Engineer: The target is an ANTAR domain-containing protein from Streptomyces hirsutus, possibly just one domain of it.

Target sequence: MGCAAGPAVDRARGLLMAAHGCDSDTAWLILREASRLSGAPLRTVAAAVTTDADRAGPRPPEEVRKALVTALAHHLRPPRAGTDPKGADPGTPHR

Starting nanobody: DVQLVESGGGLVQPGGSLRLSCAASESISSIYYIAWYRQGPGEQRELVAVILDTGGTMYADSVKGRFTISRDNAKNMVYLLMSNLRPEDTAVYYCNRLFGGPWGQGTQVTVSS

Predicted structure:
């Protein structure tokens, strides 16, 4: 027993961190968003990651695979709009 | 483990084009995701493009509209066609499976006049 994540999700998080250099929170957000987008349980999304990494196990549903790619794109892009105005000037005062 | 070997890098002028190749040691038809990454000097490796086994694609915003990823399952090849190259595209480019696999040596792309 531990976190609600379980061993499969923990391993998938580690694989994401290793493959993409993201932190643990970002890896978690990727898995959760992929679960939300695909409608699949978190463990199923995690299995899709580990199945690809291990090249073993059942082929994940295409919707899960697409959701993973979409979530990666959402959470691994460089800092952009939504946090600071398009003004990348560091000296711009908050508004 | 499938071995993925990068090639096609070189020195190119701004605005130029290059096609990178990723040769696989075995059939790629069962590999669900293949991706190109790049790592510039002093930077973290970043995801550039992904192609699914079904042909779907994703691109980082910084390269969207300039780069095209494609795959040829019959030749066990994945390509990254890079157009309108900029100095900030200078990096070592790697291909790998999206969720695992060892990193290759990469192929250097240098965009400079």
């Amino acid at each position: 027993m531990g976190c609600a994540a379980g061993p499969a999700v923990d391993r998938a998080r580690g694989l994401l961190m290793a493959a993409h250099g993201c932190d643990s929170d970002t890896a978690w957000l990727i898995l959760r968003e992929a679960s939300r987008l695909s409608g699949a349980p978190l463990r199923t999304v995690a299995a899709a990651v580990t199945t690809d990494a291990d090249r073993a196990g059942p082929r994940p549903p295409e919707e899960v695979r697409k959701a993973l790619v979409t979530a990666l794109a959402h959470h691994l892009r460089p800092p952009r709009a939504g946090t600071d105005p398009k003004g990348a000037d560091p000296g711009t005062p908050h508004r | 483990d499938v071995q993925l070997v990068e090639s096609g890098g070189g020195l190119v002028q701004p605005g130029g084009s290059l096609r990178l190749s990723c040769a696989a040691s075995e059939s790629i038809s069962s590999i669900y995701y293949i991706a190109w990454y790049r790592q510039g000097p002093g930077e973290q490796r970043e995801l550039v493009a992904v192609i699914l086994d079904t042909g779907g694609t994703m691109y980082a915003d910084s390269v969207k509209g300039r780069f095209t990823i494609s795959r040829d399952n019959a030749k066990n090849m994945v390509y990254l066609l890079m157009s309108n190259l900029r100095p900030e595209d200078t990096a070592v480019y790697y291909c790998n499976r999206l969720f695992g696999g060892p990193w290759g040596q990469g192929t250097q792309v240098t965009v400079s006049s």

What is the site like?

Analyst: It is mostly helical, with adjoining loops. The target's Val69 and Leu72 offer hydrophobic surface, near its charged Asp52, Arg55, Arg59 and Arg65. Numbering is sequential along each chain, rather than by an antibody scheme. All structures and binding outcomes here are computed, not measured. Each design is compared with its parent, the best so far.

Engineer: Does Y33F, in CDR1, reduce the binder's predicted affinity?

Analyst: No, it leaves it about as is. Phe33 lies against the target's Asp52, Arg65 and Val69, just as Tyr33 does, so the hydroxyl seems dispensable. The parent stays.

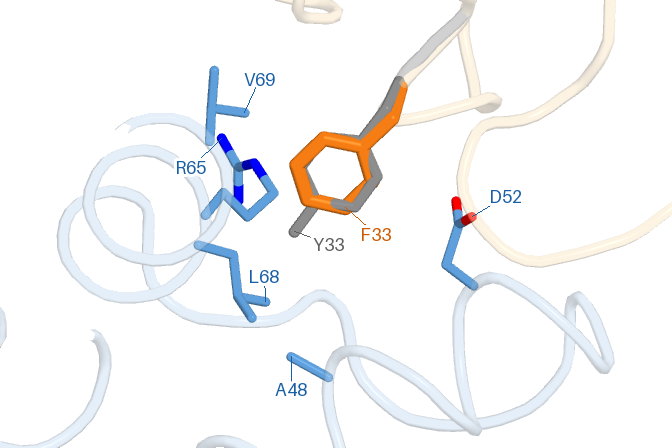
Y33F near target Asp52, Arg65 and Val69, with the old side chain gray, the new one orange and target residues blue. Throughout, dashed lines are the polar contacts of just the one model drawn; the description keeps to bonds found in a majority of the models.

Engineer: Is binding lost with Y33R?

Analyst: Yes, predicted binding declines, and the change is dropped. No reliable pose emerges. Arginine could pair with the target's Asp52, but its positive charge may sit badly beside the target's Arg65.

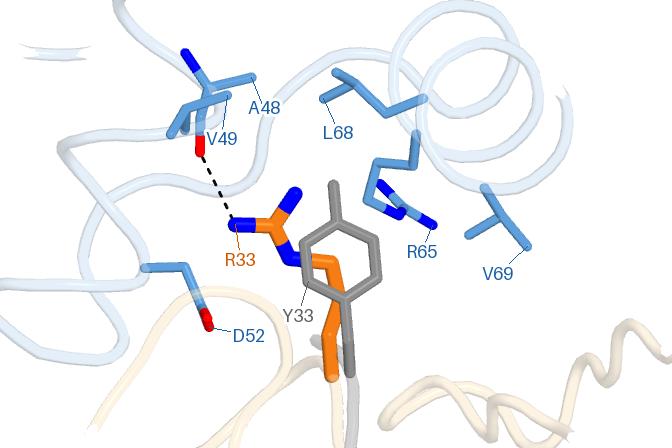
Y33R with target Asp52, Arg65 and Val69.

Engineer: Is binding preserved, improved or reduced following Y33L+L52W?

Analyst: Preserved, in the prediction, so the parent stands. Leu33 gives up the target's Arg65 and Val69 but stays against Asp52, hydrogen-bonding to it through its own backbone. In CDR2, Trp52 covers the target's Arg65, Lys66 and Val69, which Leu52 only grazes. The changes may offset each other.

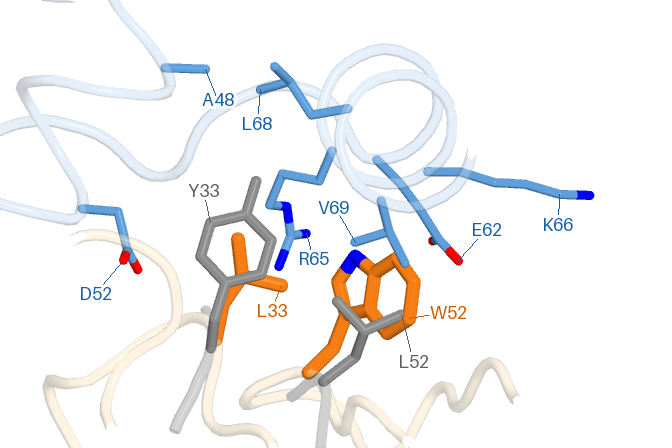
Y33L+L52W with target Asp52, Arg65, Lys66 and Val69.

Engineer: Does L98H, in CDR3, reduce affinity?

Analyst: Yes, predicted affinity falls, and Leu98 stays. It rests on the target's Leu72, with its backbone hydrogen-bonded to His20. Histidine yields no dependable pose, perhaps because a polar ring suits that hydrophobic surface poorly.

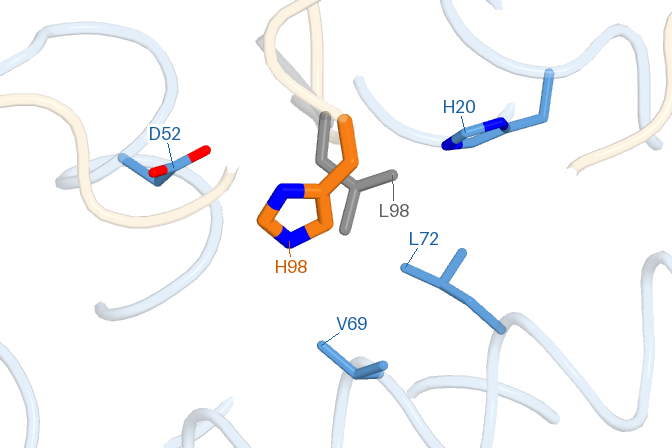
L98H with target His20, Val69 and Leu72.

Engineer: Is binding lost with L52W alone?

Analyst: No, it's predicted to hold, and the parent is unchanged. Trp52 replaces leucine's glancing contacts with a hydrogen bond to the target's Glu62, but the binder's Phe99 loses its backbone bond to target Asp52. The trade appears even.

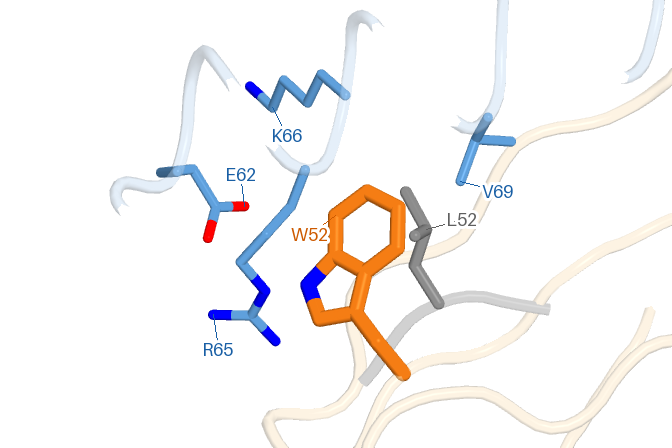
L52W with target Glu62, Arg65, Lys66 and Val69.

Engineer: Is binding preserved, improved or reduced following F99A?

Analyst: Improved, as modelled, making this the parent. Phe99 in CDR3 contacts the target's Leu16, Val49, Asp52, Leu68 and Leu72. Ala99 keeps the backbone bond to Asp52 and touches target Ala53. The pose shifts: the binder's Tyr32 bonds to the backbone of target Ala48, and its Tyr33 leaves Asp52 and Arg65 and reaches Leu72. Despite its contacts, the large ring may hold the binder in a less favorable position.

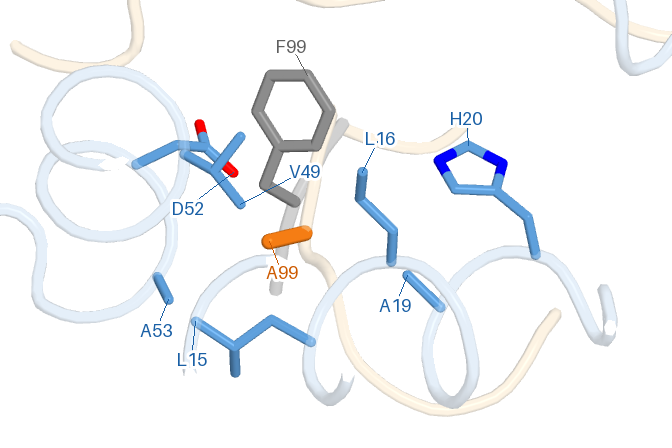
F99A with target Leu16, Val49, Asp52 and Ala53.

Engineer: Does L52V+D53G reduce affinity?

Analyst: Yes, predicted affinity falls sharply, with no credible pose, so neither is kept. In the parent, Leu52 now lies against the target's Arg65, Lys66 and Val69, and Asp53 forms salt bridges with Arg59 and Arg65. Removing that charge plausibly hurts, though the shorter valine may contribute.

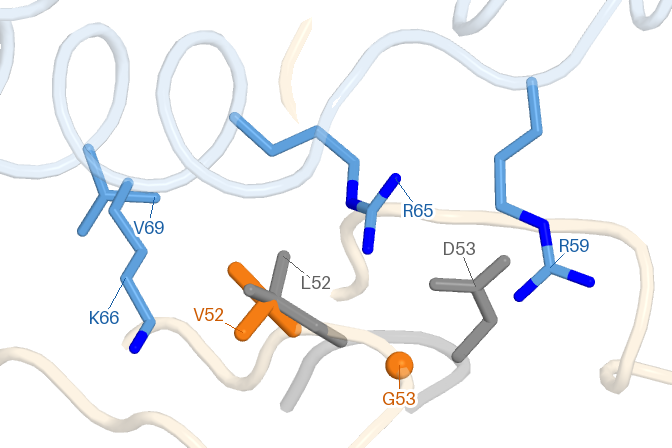
L52V+D53G with target Arg59, Arg65, Lys66 and Val69.

Engineer: Is binding lost with L52F?

Analyst: No, predicted binding strengthens, and Phe52 is carried forward. It keeps leucine's contacts with the target's Arg65 and Val69, while the binder's Met58 picks up Lys66 and its Leu47 reaches Val69. A flat ring may fit well across the valine and the arginine's hydrocarbon stem.

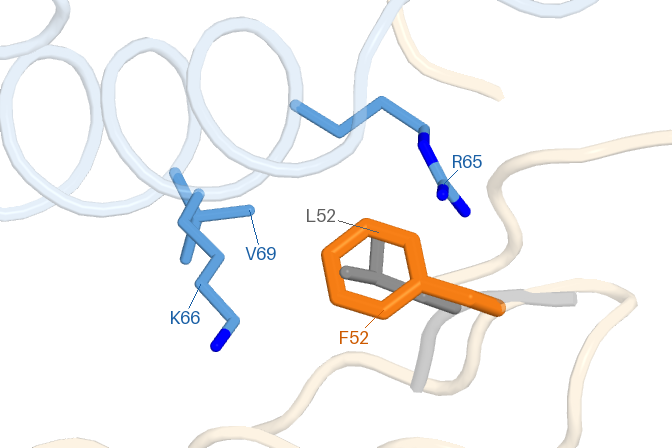
L52F with target Arg65, Lys66 and Val69.

Engineer: Is binding preserved, improved or reduced following T54W+R97Y?

Analyst: Greatly reduced in the prediction, and both are discarded. Thr54 in CDR2 touches the target's Arg59. Arg97 in CDR3 bonds to the backbone of target Asp52 and lies against Arg55 despite their like charges. The aromatic pair gives no reliable pose; crowding or the loss of that bond could be responsible.

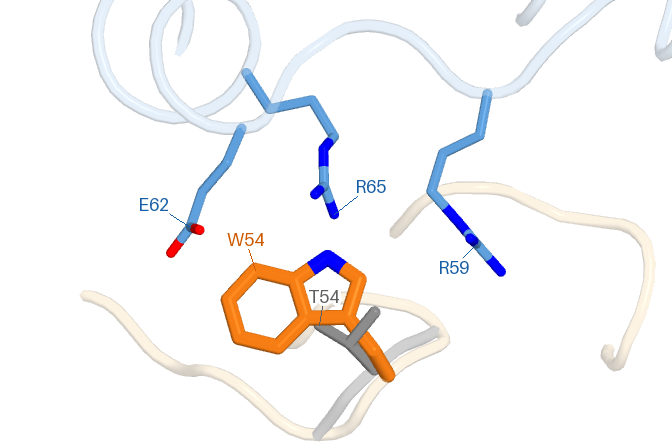
T54W, overlaid on the parent's pose, with target Arg59, Glu62 and Arg65.

Engineer: Does G56S+G101T reduce affinity?

Analyst: No, it raises predicted affinity, and both join the parent. Neither glycine has a steady target contact. Ser56 in CDR2 just brushes the target's Glu62, while Thr101 in CDR3 settles against Ala18 and Ala19, and the binder's Trp103 reaches His20. Extending the interface there may help, but neither change is tested alone.

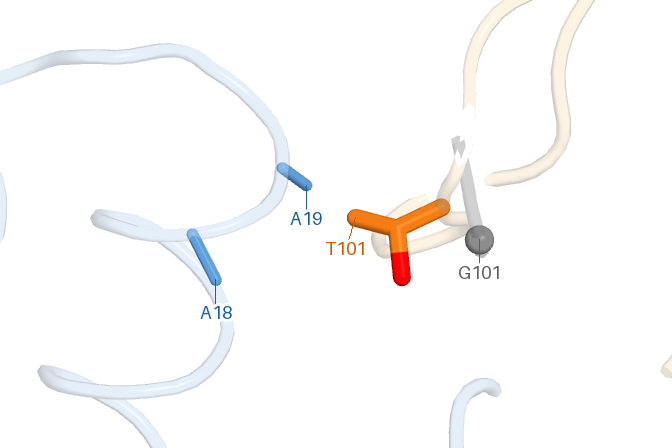
G101T with target Ala18 and Ala19.

Engineer: Is binding lost with F52Y+A99F?

Analyst: Yes, predicted binding declines steeply, so the parent stays. Tyr52 trades the target's Val69 for Lys66. Phe99 regains its hydrophobic contacts, but the backbone bond from position 99 to target Asp52 disappears. This fits the earlier preference for alanine, although the tyrosine may share the blame.

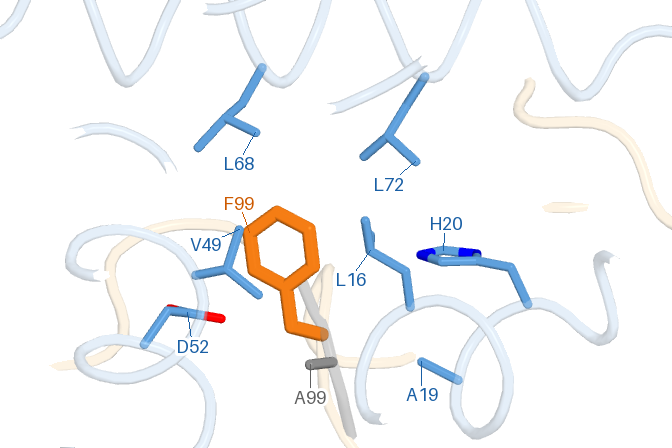
A99F with target Leu16, Val49, Asp52, Leu68 and Leu72.

Engineer: Is binding preserved, improved or reduced following S30Q+A99R?

Analyst: Much reduced, as computed, and neither is kept. Ser30 in CDR1 only skims the target's Arg59, whereas Ala99 bonds to Asp52. No trustworthy pose remains. Bulk at 99 is again a suspect, but the glutamine's effect can't be separated.

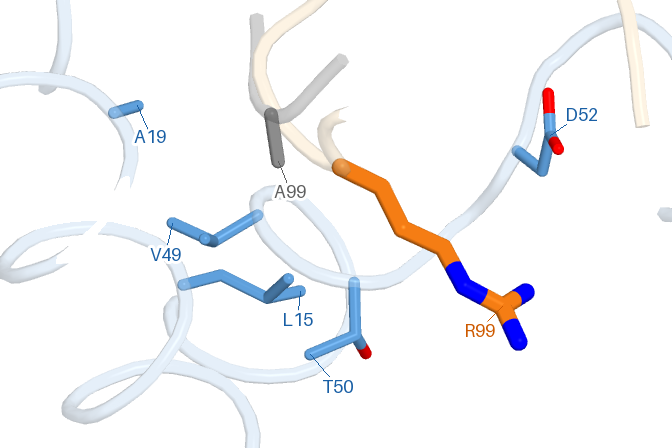
A99R with target Leu15, Ala19, Val49 and Asp52.

Engineer: Does V50F, in CDR2, reduce affinity?

Analyst: Yes, predicted affinity drops a long way, so Val50 stays. It sits against the target's Val69, and phenylalanine gives no convincing pose. There is probably too little room for a ring.

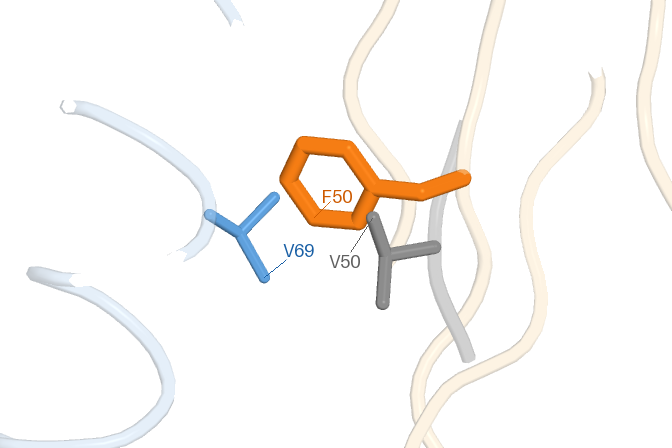
V50F with target Val69.

Engineer: Is binding lost with S30G+V50L?

Analyst: Yes, modelled binding falls heavily, again without a reliable pose, and the parent stands. Ser30 has little contact to lose, so even a modest enlargement of Val50 may crowd the target's Val69. Glycine could also loosen CDR1.

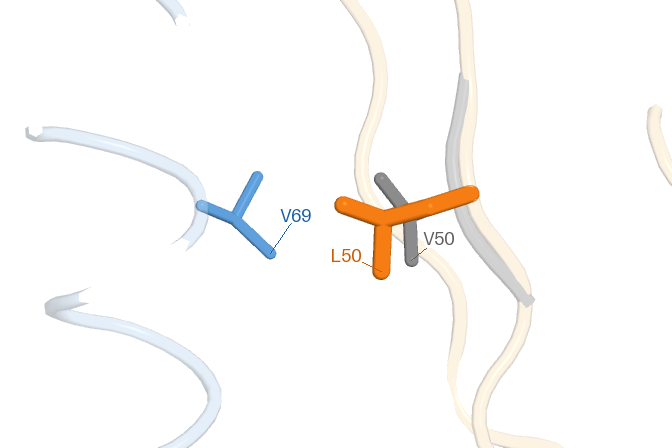
V50L, overlaid on the parent's pose, with target Val69.

Engineer: Is binding preserved, improved or reduced following S56W?

Analyst: Preserved, by the prediction, so Ser56 stays. Where serine hardly reaches the target's Glu62, tryptophan lies on Lys66 and Val69, and the binder's Thr54 gains a hydrogen bond to Glu62. But the binder's Met58 leaves Lys66 and its Trp103 leaves His20, apparently cancelling the gains.

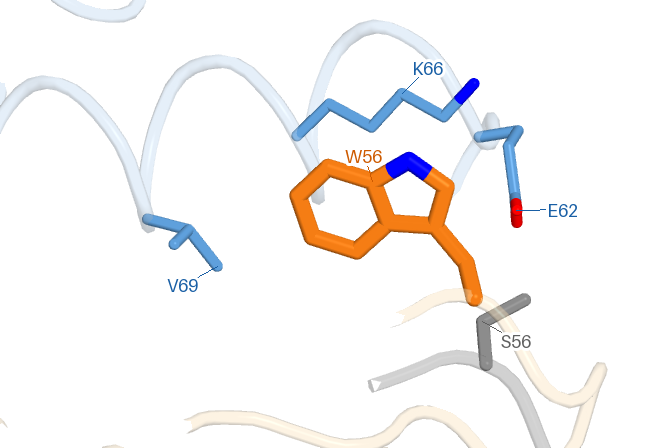
S56W with target Glu62, Lys66 and Val69.

Engineer: Does Y33W+F52N reduce affinity?

Analyst: Yes, predicted affinity is far lower, and both are dropped. Tyr33 touches the target's Val69; Trp33 instead spreads over Ala48, Asp52, Pro60, Arg65 and Leu68. Asn52 bonds to target Glu62 but gives up phenylalanine's packing on Arg65 and Val69. Both positions thus abandon Val69, and the binder's Tyr32 loses contacts too, which may outweigh the additions.

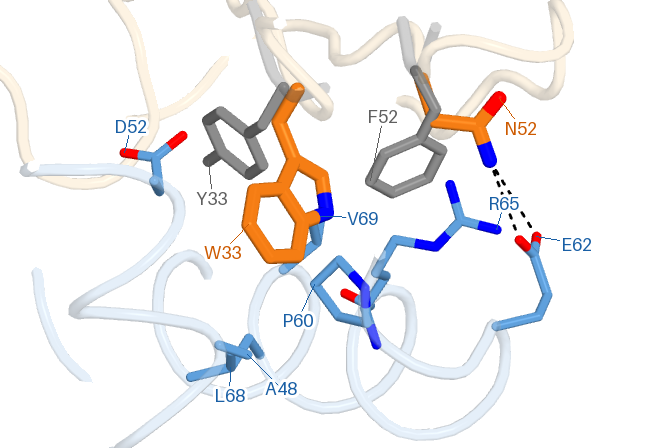
Y33W+F52N with target Asp52, Glu62, Arg65 and Val69.

Engineer: Is binding lost with F52W?

Analyst: Yes, predicted binding declines sharply, and Phe52 remains. Tryptophan keeps the target's Arg65 and Val69 and adds Lys66, so the contacts don't explain the drop. Its earlier neutral result is against leucine, before the pose shifts.

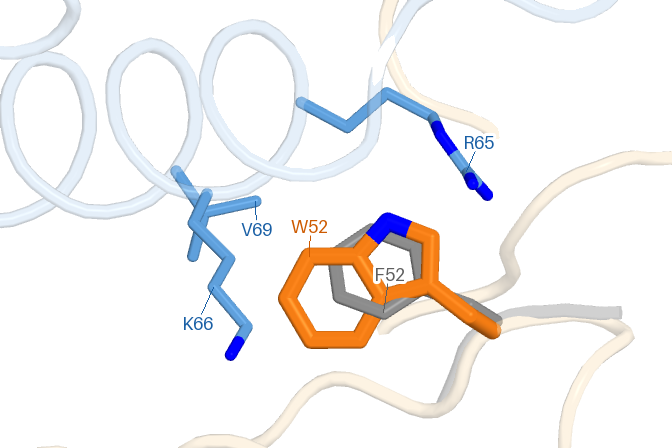
F52W with target Arg65, Lys66 and Val69.

Engineer: Is binding preserved, improved or reduced following I31L+Y33Q?

Analyst: Improved, in the prediction, and both are kept. In CDR1, Leu31 lies against the target's Arg55, which Ile31 hardly reaches. Gln33 exchanges tyrosine's Val69 contact for hydrogen bonds to the target's Asp52 and Arg65; a neutral amide can donate to one and accept from the other. The binder's Tyr32 also moves onto the target's loop from Gly57 to Arg59. Either change could account for the gain.

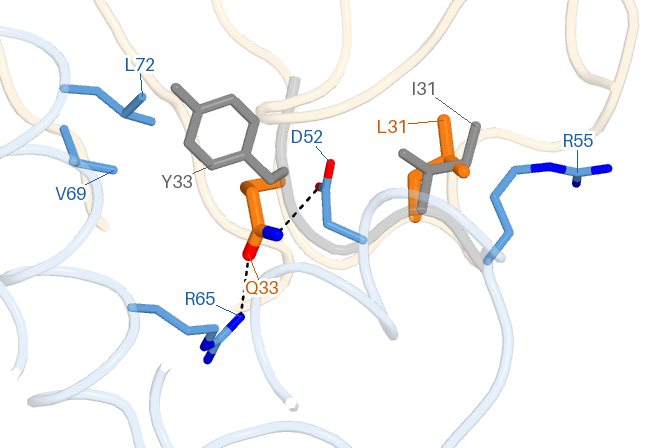
I31L+Y33Q with target Asp52, Arg55 and Arg65.

Engineer: Which design is best overall?

Analyst: The one carrying I31L+Y33Q+L52F+G56S+F99A+G101T. It is predicted to bind far better than the start, with a confidently modelled interface.

Final sequence: DVQLVESGGGLVQPGGSLRLSCAASESISSLYQIAWYRQGPGEQRELVAVIFDTGSTMYADSVKGRFTISRDNAKNMVYLLMSNLRPEDTAVYYCNRLAGTPWGQGTQVTVSS

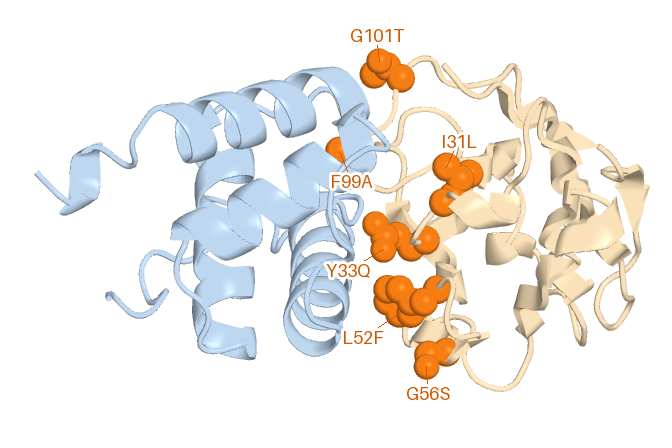
The final complex, with the target pale blue, the binder pale orange and side chains that differ from the start as orange spheres.

Engineer: What does this target want from a binder?

Analyst: The predictions favor snug hydrophobic cover over the target's Val69 and Leu72, supplied by the binder's Val50, Phe52 and Leu98. Around it they favor matched polar groups: binder Asp53 facing Arg59 and Arg65, Glu26 facing Arg55, and Gln33 between Asp52 and Arg65. In CDR3, they favor a small residue at 99, which bonds to target Asp52 through its backbone, and keeping Arg97, which bonds to the target's backbone. The binder's Leu31 and Thr101 extend the edges, though their support, like Gln33's, comes only from paired changes.

The predictions disfavor larger side chains at binder positions 50 and 99, arginine at 33, histidine at 98 and, in the later pose, tryptophan at 52. Extra contacts alone don't make a design better here.